# Designing a Binder for an Acidic, Greasy Phosphatase Surface

The target is a tyrosine specific protein phosphatases domain-containing protein from Caldisphaera; the sequence shown may be one domain of it. The binder is a 63-residue minibinder that meets it with two helices.

Target sequence: MAGLPKEIISNLYAGPGCIDLEKFNINADLIITLDPSCVVRGNNNRIVLPIEDFDVEPIINIGKAVEIIENNLKKGKKIYVHCHAGCGRTGTVIVSYLILYKDMQLNYALDLFYSKRGCGPDSMPQELFLESLYKLKRKVGSNNLVVKALLKSETLDDFLSNLR

Starting binder sequence: MSRRELFKALRDFARERGYRLRDVYRLSKGDFESEEEFEEAVRELVGDEEDFEILAAILRALR

A model of the two together, with the target as the first chain:
Amino acid sequence: MAGLPKEIISNLYAGPGCIDLEKFNINADLIITLDPSCVVRGNNNRIVLPIEDFDVEPIINIGKAVEIIENNLKKGKKIYVHCHAGCGRTGTVIVSYLILYKDMQLNYALDLFYSKRGCGPDSMPQELFLESLYKLKRKVGSNNLVVKALLKSETLDDFLSNLR
Amino acid sequence: MSRRELFKALRDFARERGYRLRDVYRLSKGDFESEEEFEEAVRELVGDEEDFEILAAILRALR
Repeated sequence: MAGLPKEIISNLYAGPGCIDLEKFNINADLIITLDPSCVVRGNNNRIVLPIEDFDVEPIINIGKAVEIIENNLKKGKKIYVHCHAGCGRTGTVIVSYLILYKDMQLNYALDLFYSKRGCGPDSMPQELFLESLYKLKRKVGSNNLVVKALLKSETLDDFLSNLR
Repeated sequence: MSRRELFKALRDFARERGYRLRDVYRLSKGDFESEEEFEEAVRELVGDEEDFEILAAILRALR
């Protein structure tokens, strides 16, 4: 269950760091690393967007990650997103993507991720962020405006200010 | 307690006692130069001595 790489939606994979993707028959075109202490072998094409463990900061890195995911999935590229365990931080990024670019409801996106990985975002800051992301998207009705808010935010408090 | 468990305790405290998650999270990220500065910041959020003792204990463990 947890610990093995999984395809969450077509071409979008999630799993742990410190593994060799070729051993799982995953030929990812791009690796997005949310925890640089745990390198994934088998691909030199990577983007490093560190996110604090058990947290969501810096928020801008979530914004960058979801844009990179969308831009590459549109081109038919395979993407592997990971942190250390592939649960909290990875789940936060992928659920954010599903809300923003697949128009999923928060609970459905969380259930989808958990069903594939057996784990997911469960730290208070991650839950607070995802609830706020979903509320903001509903409020403004535009994924572009929400992504702009992510890209302007360093701290979670910066991002939450958009809901005042 | 682990960082995960401490964040759960912070959430549970806030929900049970009626504090906003945003406010208790902000305190967990605060950069305080002294114990006195830390305690003043916590007391600005909570006026009750029982709440102060509980919240301060969680926040000290997170720091």

The site poses a mixed chemical problem. Target residues Met124, Pro125, Leu128, Leu156 and Leu160 offer greasy surface, which rewards close nonpolar packing. Around them sit acids, among them Glu52, Asp55, Glu57, Asp122, Glu127 and Asp157, which favor positive partners. Target Arg164 is a basic exception. A binder must fill the greasy part without leaving charges badly matched.

Every structure and binding effect described here is a model's plausible estimate, not a laboratory measurement. Each variant was built from the baseline, meaning the best design so far, and replaced it only when predicted to bind better.

## The charged rim

The first mutation was Arg26 to Tyr, on helix 2. Owing to this change, the complex was predicted to weaken. In the baseline, Arg26 formed a salt bridge with target Asp157. The tyrosine variant gave no reliable placement, so its new contacts are unknown. Tyrosine carries no positive charge to pair with the aspartate, a likely reason for the loss. Arg26 stayed.

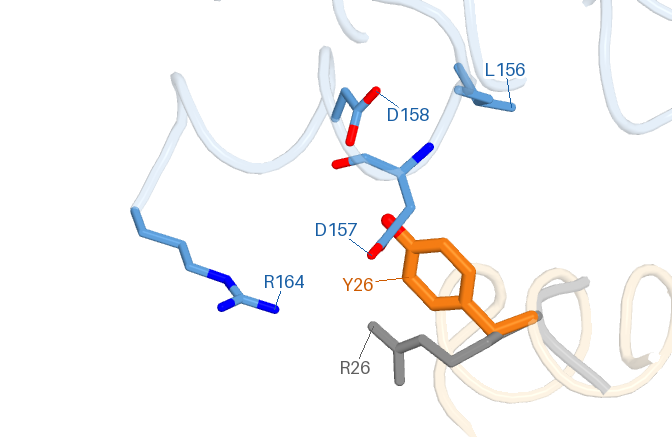
Arg26 to Tyr, with the old side chain in gray, the new one in orange and target residues, including Asp157 and Arg164, in blue; the variant is laid onto the earlier design's pose. Dashes in these pictures mark polar contacts in a single prediction; the description keeps to bonds found in a majority of the models.

The Arg3 to Lys variant, changed on helix 1, was built from the same baseline. Toward the target, it was the stronger binder by prediction. Arg3 had formed a salt bridge with target Glu52 and packed on Phe54. Lys3 kept both contacts and added a hydrogen bond from its side chain to the backbone of Asp53. That extra polar contact may have helped, as may new packing of binder Leu21 on Met124. Lys3 entered the baseline.

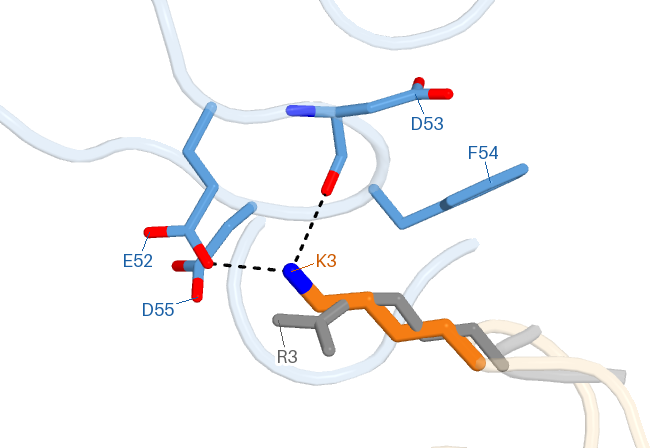
Arg3 to Lys, shown with target residues Glu52, Asp53, Phe54 and Asp55.

## The middle of helix 2

Next came Tyr25 to Ile. Probably, this mutation left the binder holding the target much less tightly. Tyr25 had hydrogen-bonded to target Asp55 and Glu57 while packing on Asp55, Met124, Pro125 and Leu156. No trustworthy pose emerged for Ile25. Isoleucine is greasy but has no hydroxyl, so it could not replace the hydrogen bonds, which plausibly mattered. Tyr25 was retained.

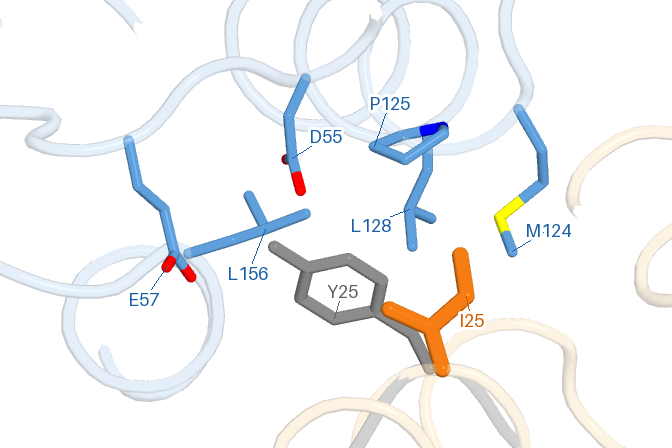
Tyr25 to Ile, laid onto the earlier design's pose, with target residues including Asp55, Glu57, Met124 and Pro125.

Tyr25 to Val, tried on the same baseline: predicted binding deteriorated sharply. The contacts at stake were again the hydrogen bonds to Asp55 and Glu57 and the packing around Met124, Pro125 and Leu156. Valine's placement was also uncertain. It is smaller than tyrosine and nonpolar, so it probably could not cover both roles in this setting. The baseline did not change.

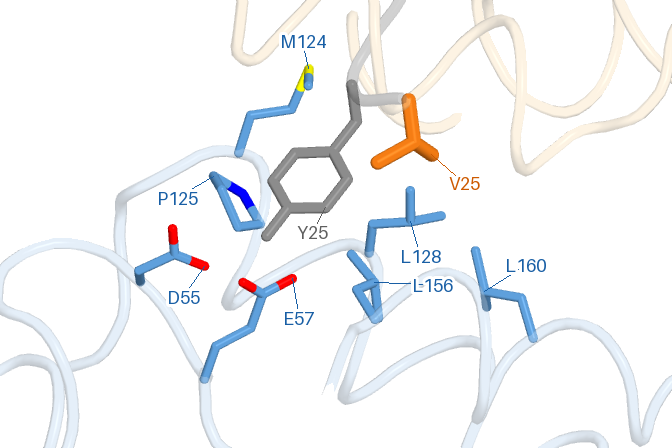
Tyr25 to Val, with target residues including Asp55, Glu57, Met124 and Leu156.

## The greasy patch around Met124

Phe7 to Trp altered helix 1. Owing to this mutation, the complex was predicted to strengthen. Phe7 had packed on target Met124 and Pro125. Trp7 kept those contacts, reached Ser123, and formed a side-chain hydrogen bond to the backbone of Phe54. Lys3 lost its hydrogen bond to Asp53 at the same time. Tryptophan's larger aromatic surface, together with its polar N–H group, offers a reasonable explanation for the net gain. Trp7 joined the baseline.

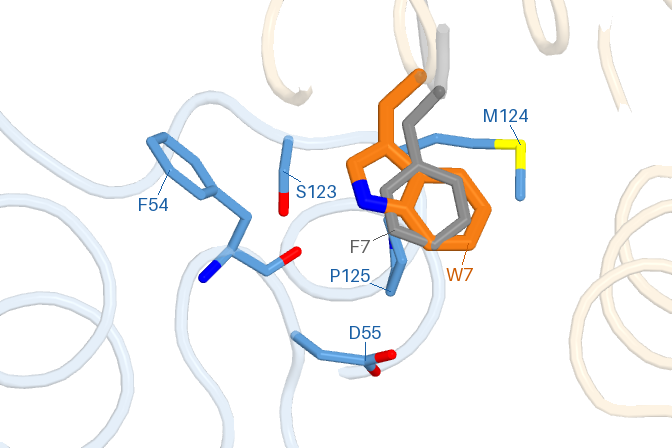
Phe7 to Trp, shown with target residues Phe54, Asp55, Ser123, Met124 and Pro125.

The Leu21 to Ser variant changed helix 2 in that updated baseline. Toward the target, it was predicted to be a far weaker binder. Leu21 had packed on target Met124 and Leu128; Ser21 made only marginal contact with either. Trp7 also lost its hydrogen bond to the Phe54 backbone, and Arg22 lost one to Ser161. Serine is small and polar, a poor substitute for leucine against two greasy residues. Leu21 remained.

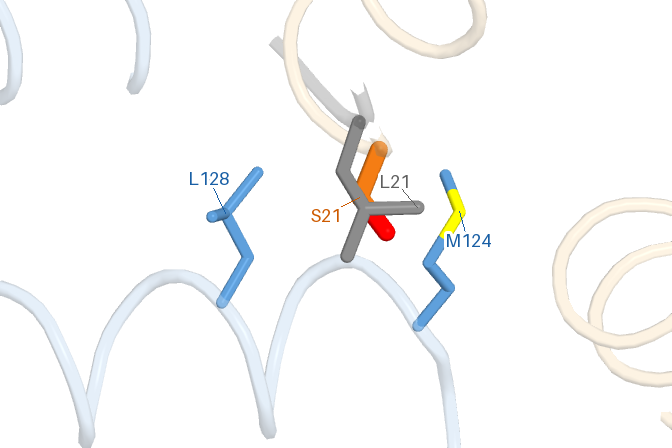
Leu21 to Ser, shown with target residues Met124 and Leu128.

Leu21 to Val was a milder change at the same position. Probably, it still left the binder holding the target much less tightly. Val21 packed on Met124 but no longer on Leu128. Elsewhere, Trp7 lost its contact with Ser123 and Arg22 its hydrogen bond to Ser161. Valine is nonpolar but shorter than leucine, so lost reach is a likely cause. Leu21 was kept again.

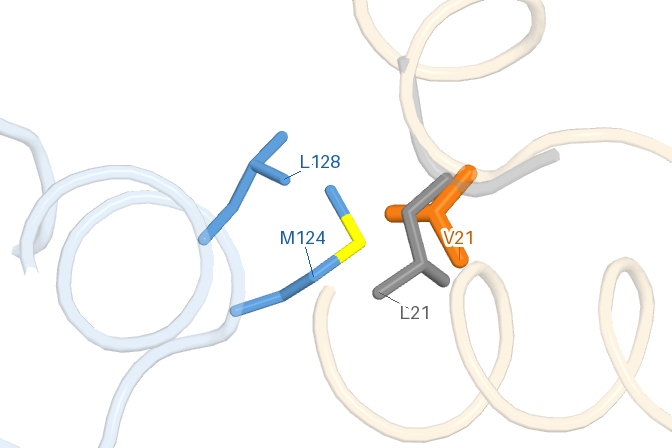
Leu21 to Val, shown with target residues Met124 and Leu128.

Trp7 to Glu, back on helix 1: predicted binding deteriorated drastically. Trp7 had packed on Ser123, Met124 and Pro125 and hydrogen-bonded to the Phe54 backbone. Glu7 had no dependable pose. A negative charge is a poor match for greasy contacts in a site rich in acids, which probably explains the result. Trp7 stayed in the baseline.

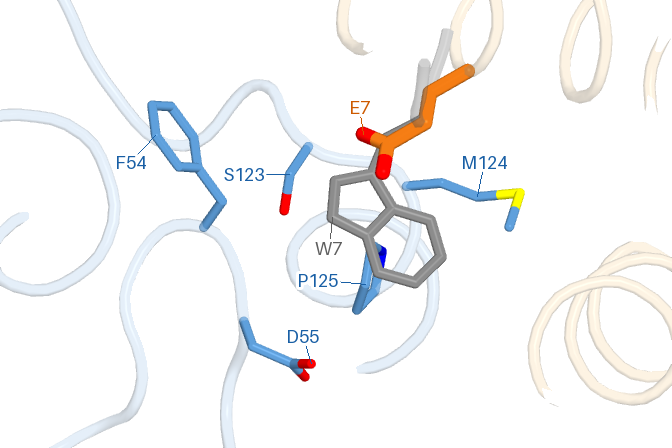
Trp7 to Glu, with target residues including Phe54, Ser123, Met124 and Pro125.

## The edge near Asp157 and Arg164

Arg22 to Met was tried on helix 2. Owing to this mutation, the complex was predicted to stay about as strong as before. Arg22 had paired with Asp157, packed on Leu160 and hydrogen-bonded to Ser161, but it also lay near the like-charged target Arg164. Met22 instead packed on Leu128, Leu156, Asp157 and Leu160. Tyr25 lost its hydrogen bond to Glu57, while Arg26 and Lys29 gained packing. Added greasy contact may have offset the lost polar ones. With no predicted gain, Arg22 remained.

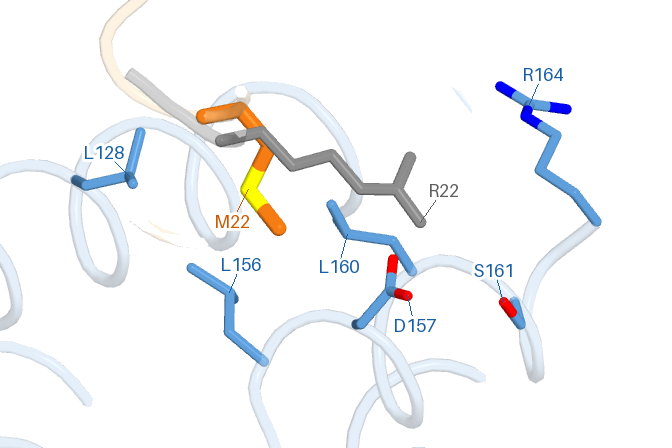
Arg22 to Met, with target residues including Leu128, Asp157, Leu160 and Arg164.

A double variant combined Leu10 to His with Tyr25 to Leu. Toward the target, it was predicted to be a far weaker binder. Leu10 had packed on Met124, while Tyr25 had supplied its hydrogen bonds and broad packing. Neither new side chain was placed with confidence. Both changes removed well-suited chemistry, histidine being more polar than leucine and leucine lacking tyrosine's hydroxyl, but the pair cannot assign blame. Neither mutation was carried forward.

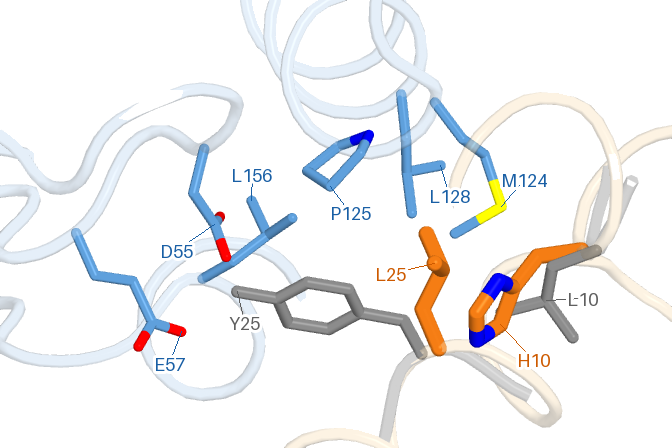
Leu10 to His and Tyr25 to Leu, laid onto the earlier design's pose, with target residues including Asp55, Glu57, Met124 and Pro125.

Another double variant joined Arg22 to Glu with Tyr25 to Val. Probably, this pair left the binder holding the target more tightly. Glu22 exchanged the Asp157 salt bridge for one with Arg164 and packed on Leu128. Val25 gave up tyrosine's hydrogen bonds but packed on Met124, Pro125 and Leu128. Trp7 gained packing on Phe54 but lost its backbone hydrogen bond there; Lys3 lost its salt bridge with Glu52, and Arg4 its packing on Phe54. Leu21 and Lys29 each gained a packing contact, with Glu127 and Pro125. Matching Glu22's charge to Arg164 may have contributed, but Arg22 to Glu was not tested alone. Both mutations entered the baseline.

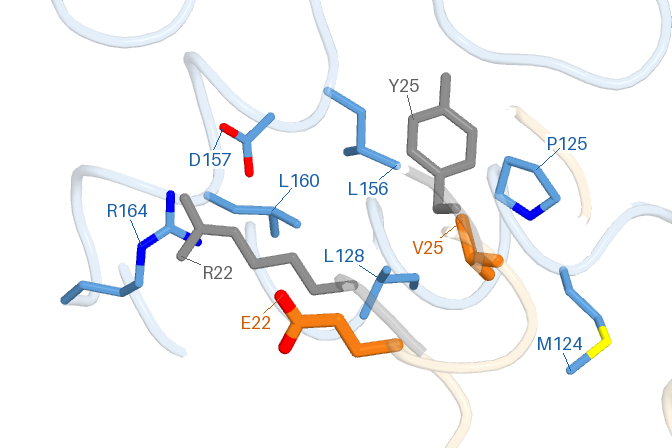
Arg22 to Glu and Tyr25 to Val, with target residues including Met124, Leu128, Asp157 and Arg164.

## Both helices revisited

Arg4 to Glu was combined with Leu21 to Met: predicted binding deteriorated versus the baseline. Arg4 had formed a salt bridge with target Asp122. Glu4 packed on Phe54 and Asp122 but placed a negative charge near that aspartate. Met21 retained Leu21's contacts with Met124, Glu127 and Leu128, and Glu22 gained packing on Leu160. Charge repulsion at position 4 is a plausible cause, though the two effects were not separated. Arg4 and Leu21 stayed.

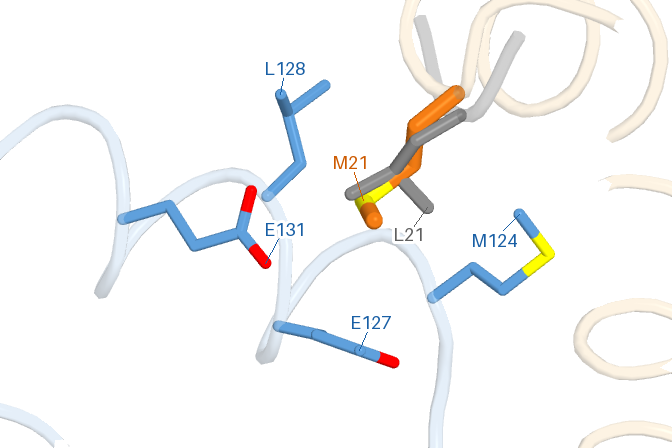
The Leu21 to Met part of the double variant, shown with target residues Met124, Glu127, Leu128 and Glu131.

Lys3 to Met returned to helix 1. Owing to this mutation, the complex was predicted to weaken. Both side chains packed on Phe54, and Lys3 no longer had a salt bridge to lose. The only listed contact lost was Lys29's packing on Pro125. Removing a positive charge near acids might still have mattered, but the contacts do not settle it. Lys3 remained.

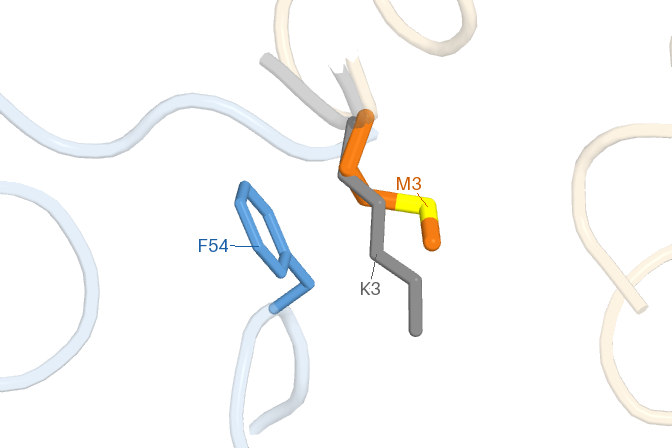
Lys3 to Met, shown with target residue Phe54.

The Glu22 to Val variant changed helix 2. Toward the target, it was predicted to be the weaker binder. Val22 retained packing on Leu128 but lost Glu22's salt bridge with Arg164, since valine has no charge. That loss may explain the decline. Arg11 gained packing on Glu127, while Lys29 lost its contact with Pro125. Glu22 was kept.

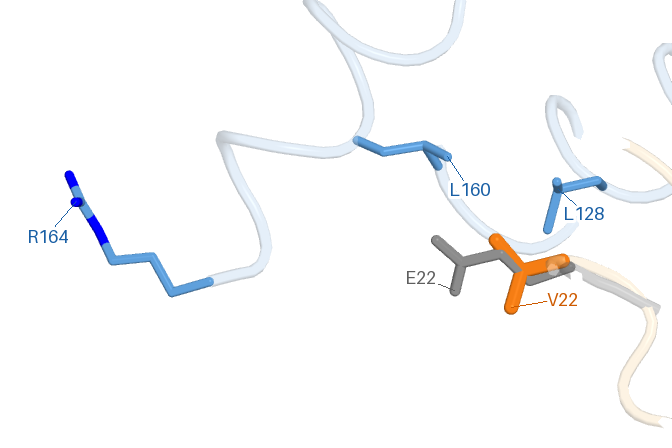
Glu22 to Val, shown with target residues Leu128, Leu160 and Arg164.

Trp7 to Phe restored the starting side chain at position 7. Probably, it left the updated binder holding the target much less tightly. Phe7 touched the same residues as Trp7: Phe54, Ser123, Met124 and Pro125. Glu22 even gained packing on Leu160. The contact list therefore does not explain the drop, although phenylalanine's smaller aromatic surface is a possible factor. Trp7 stayed.

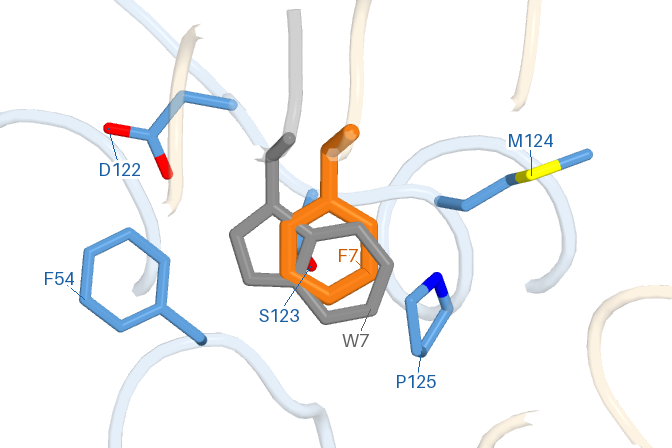
Trp7 to Phe, with target residues including Phe54, Ser123, Met124 and Pro125.

Arg15 to Ser altered helix 1 away from the contact surface: predicted binding improved over the baseline. Neither Arg15 nor Ser15 made a steady contact with the target. Arg4 regained packing on Phe54, but the contacts do not show why a change at position 15 would cause this. The reason remains open. Ser15 entered the baseline.

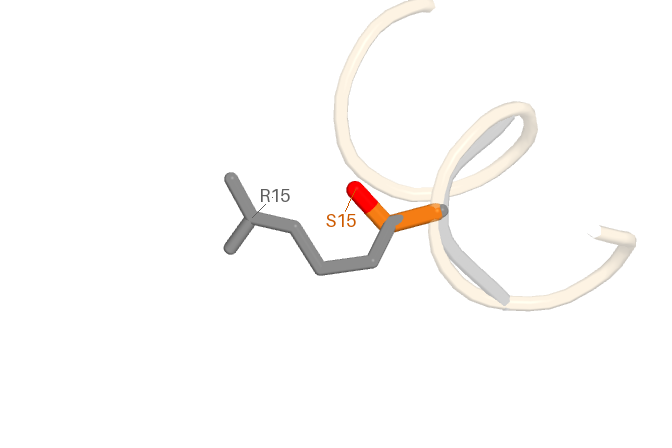
Arg15 to Ser, with no target residue close enough to be drawn.

## The assembled interface

The overall best design carried Lys3, Trp7, Ser15, Glu22 and Val25. It was predicted to bind far better than the starting design, with a confidently modelled interface.

Final binder sequence: MSKRELWKALRDFASERGYRLEDVVRLSKGDFESEEEFEEAVRELVGDEEDFEILAAILRALR

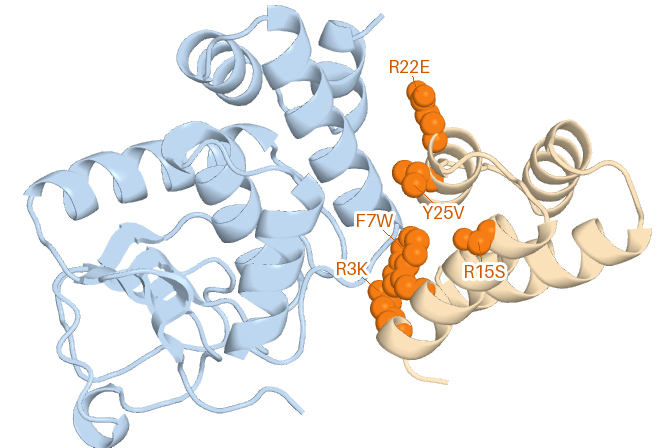
The whole final complex, with the target in pale blue, the binder in pale orange and the side chains that differ from the start as orange spheres.

## What this target wants from a binder

The predictions favor a greasy core. Position 7 calls for a large aromatic: tryptophan was favored over phenylalanine in both comparisons, and glutamate fared far worse. Position 21 favors leucine over serine or valine; methionine was tested only alongside Arg4 to Glu. Leu10 also packs on Met124, but its replacement was never judged alone.

Positions 22 and 25 are best considered together. Tyrosine outperformed isoleucine and valine at 25 when Arg22 was present, yet valine succeeded alongside Glu22. At 22, glutamate was favored over valine in the later baseline, while arginine and methionine were about equal earlier. The final model shows Glu22 packing on Leu128 but no longer lists its salt bridge with Arg164, so that explanation remains tentative.

Around the rim, the predictions favor lysine at 3 and arginine at 26. Arg4, Arg11 and Lys29 form salt bridges with Asp122, Glu127, and Asp55 and Glu57, respectively, so positive side chains suit those places. What to avoid is an acid at position 7, a small or polar side chain at 21 and, more tentatively, a negative charge beside Asp122. Position 15 is a reminder that even a residue without target contacts can shift a prediction for reasons the interface does not reveal.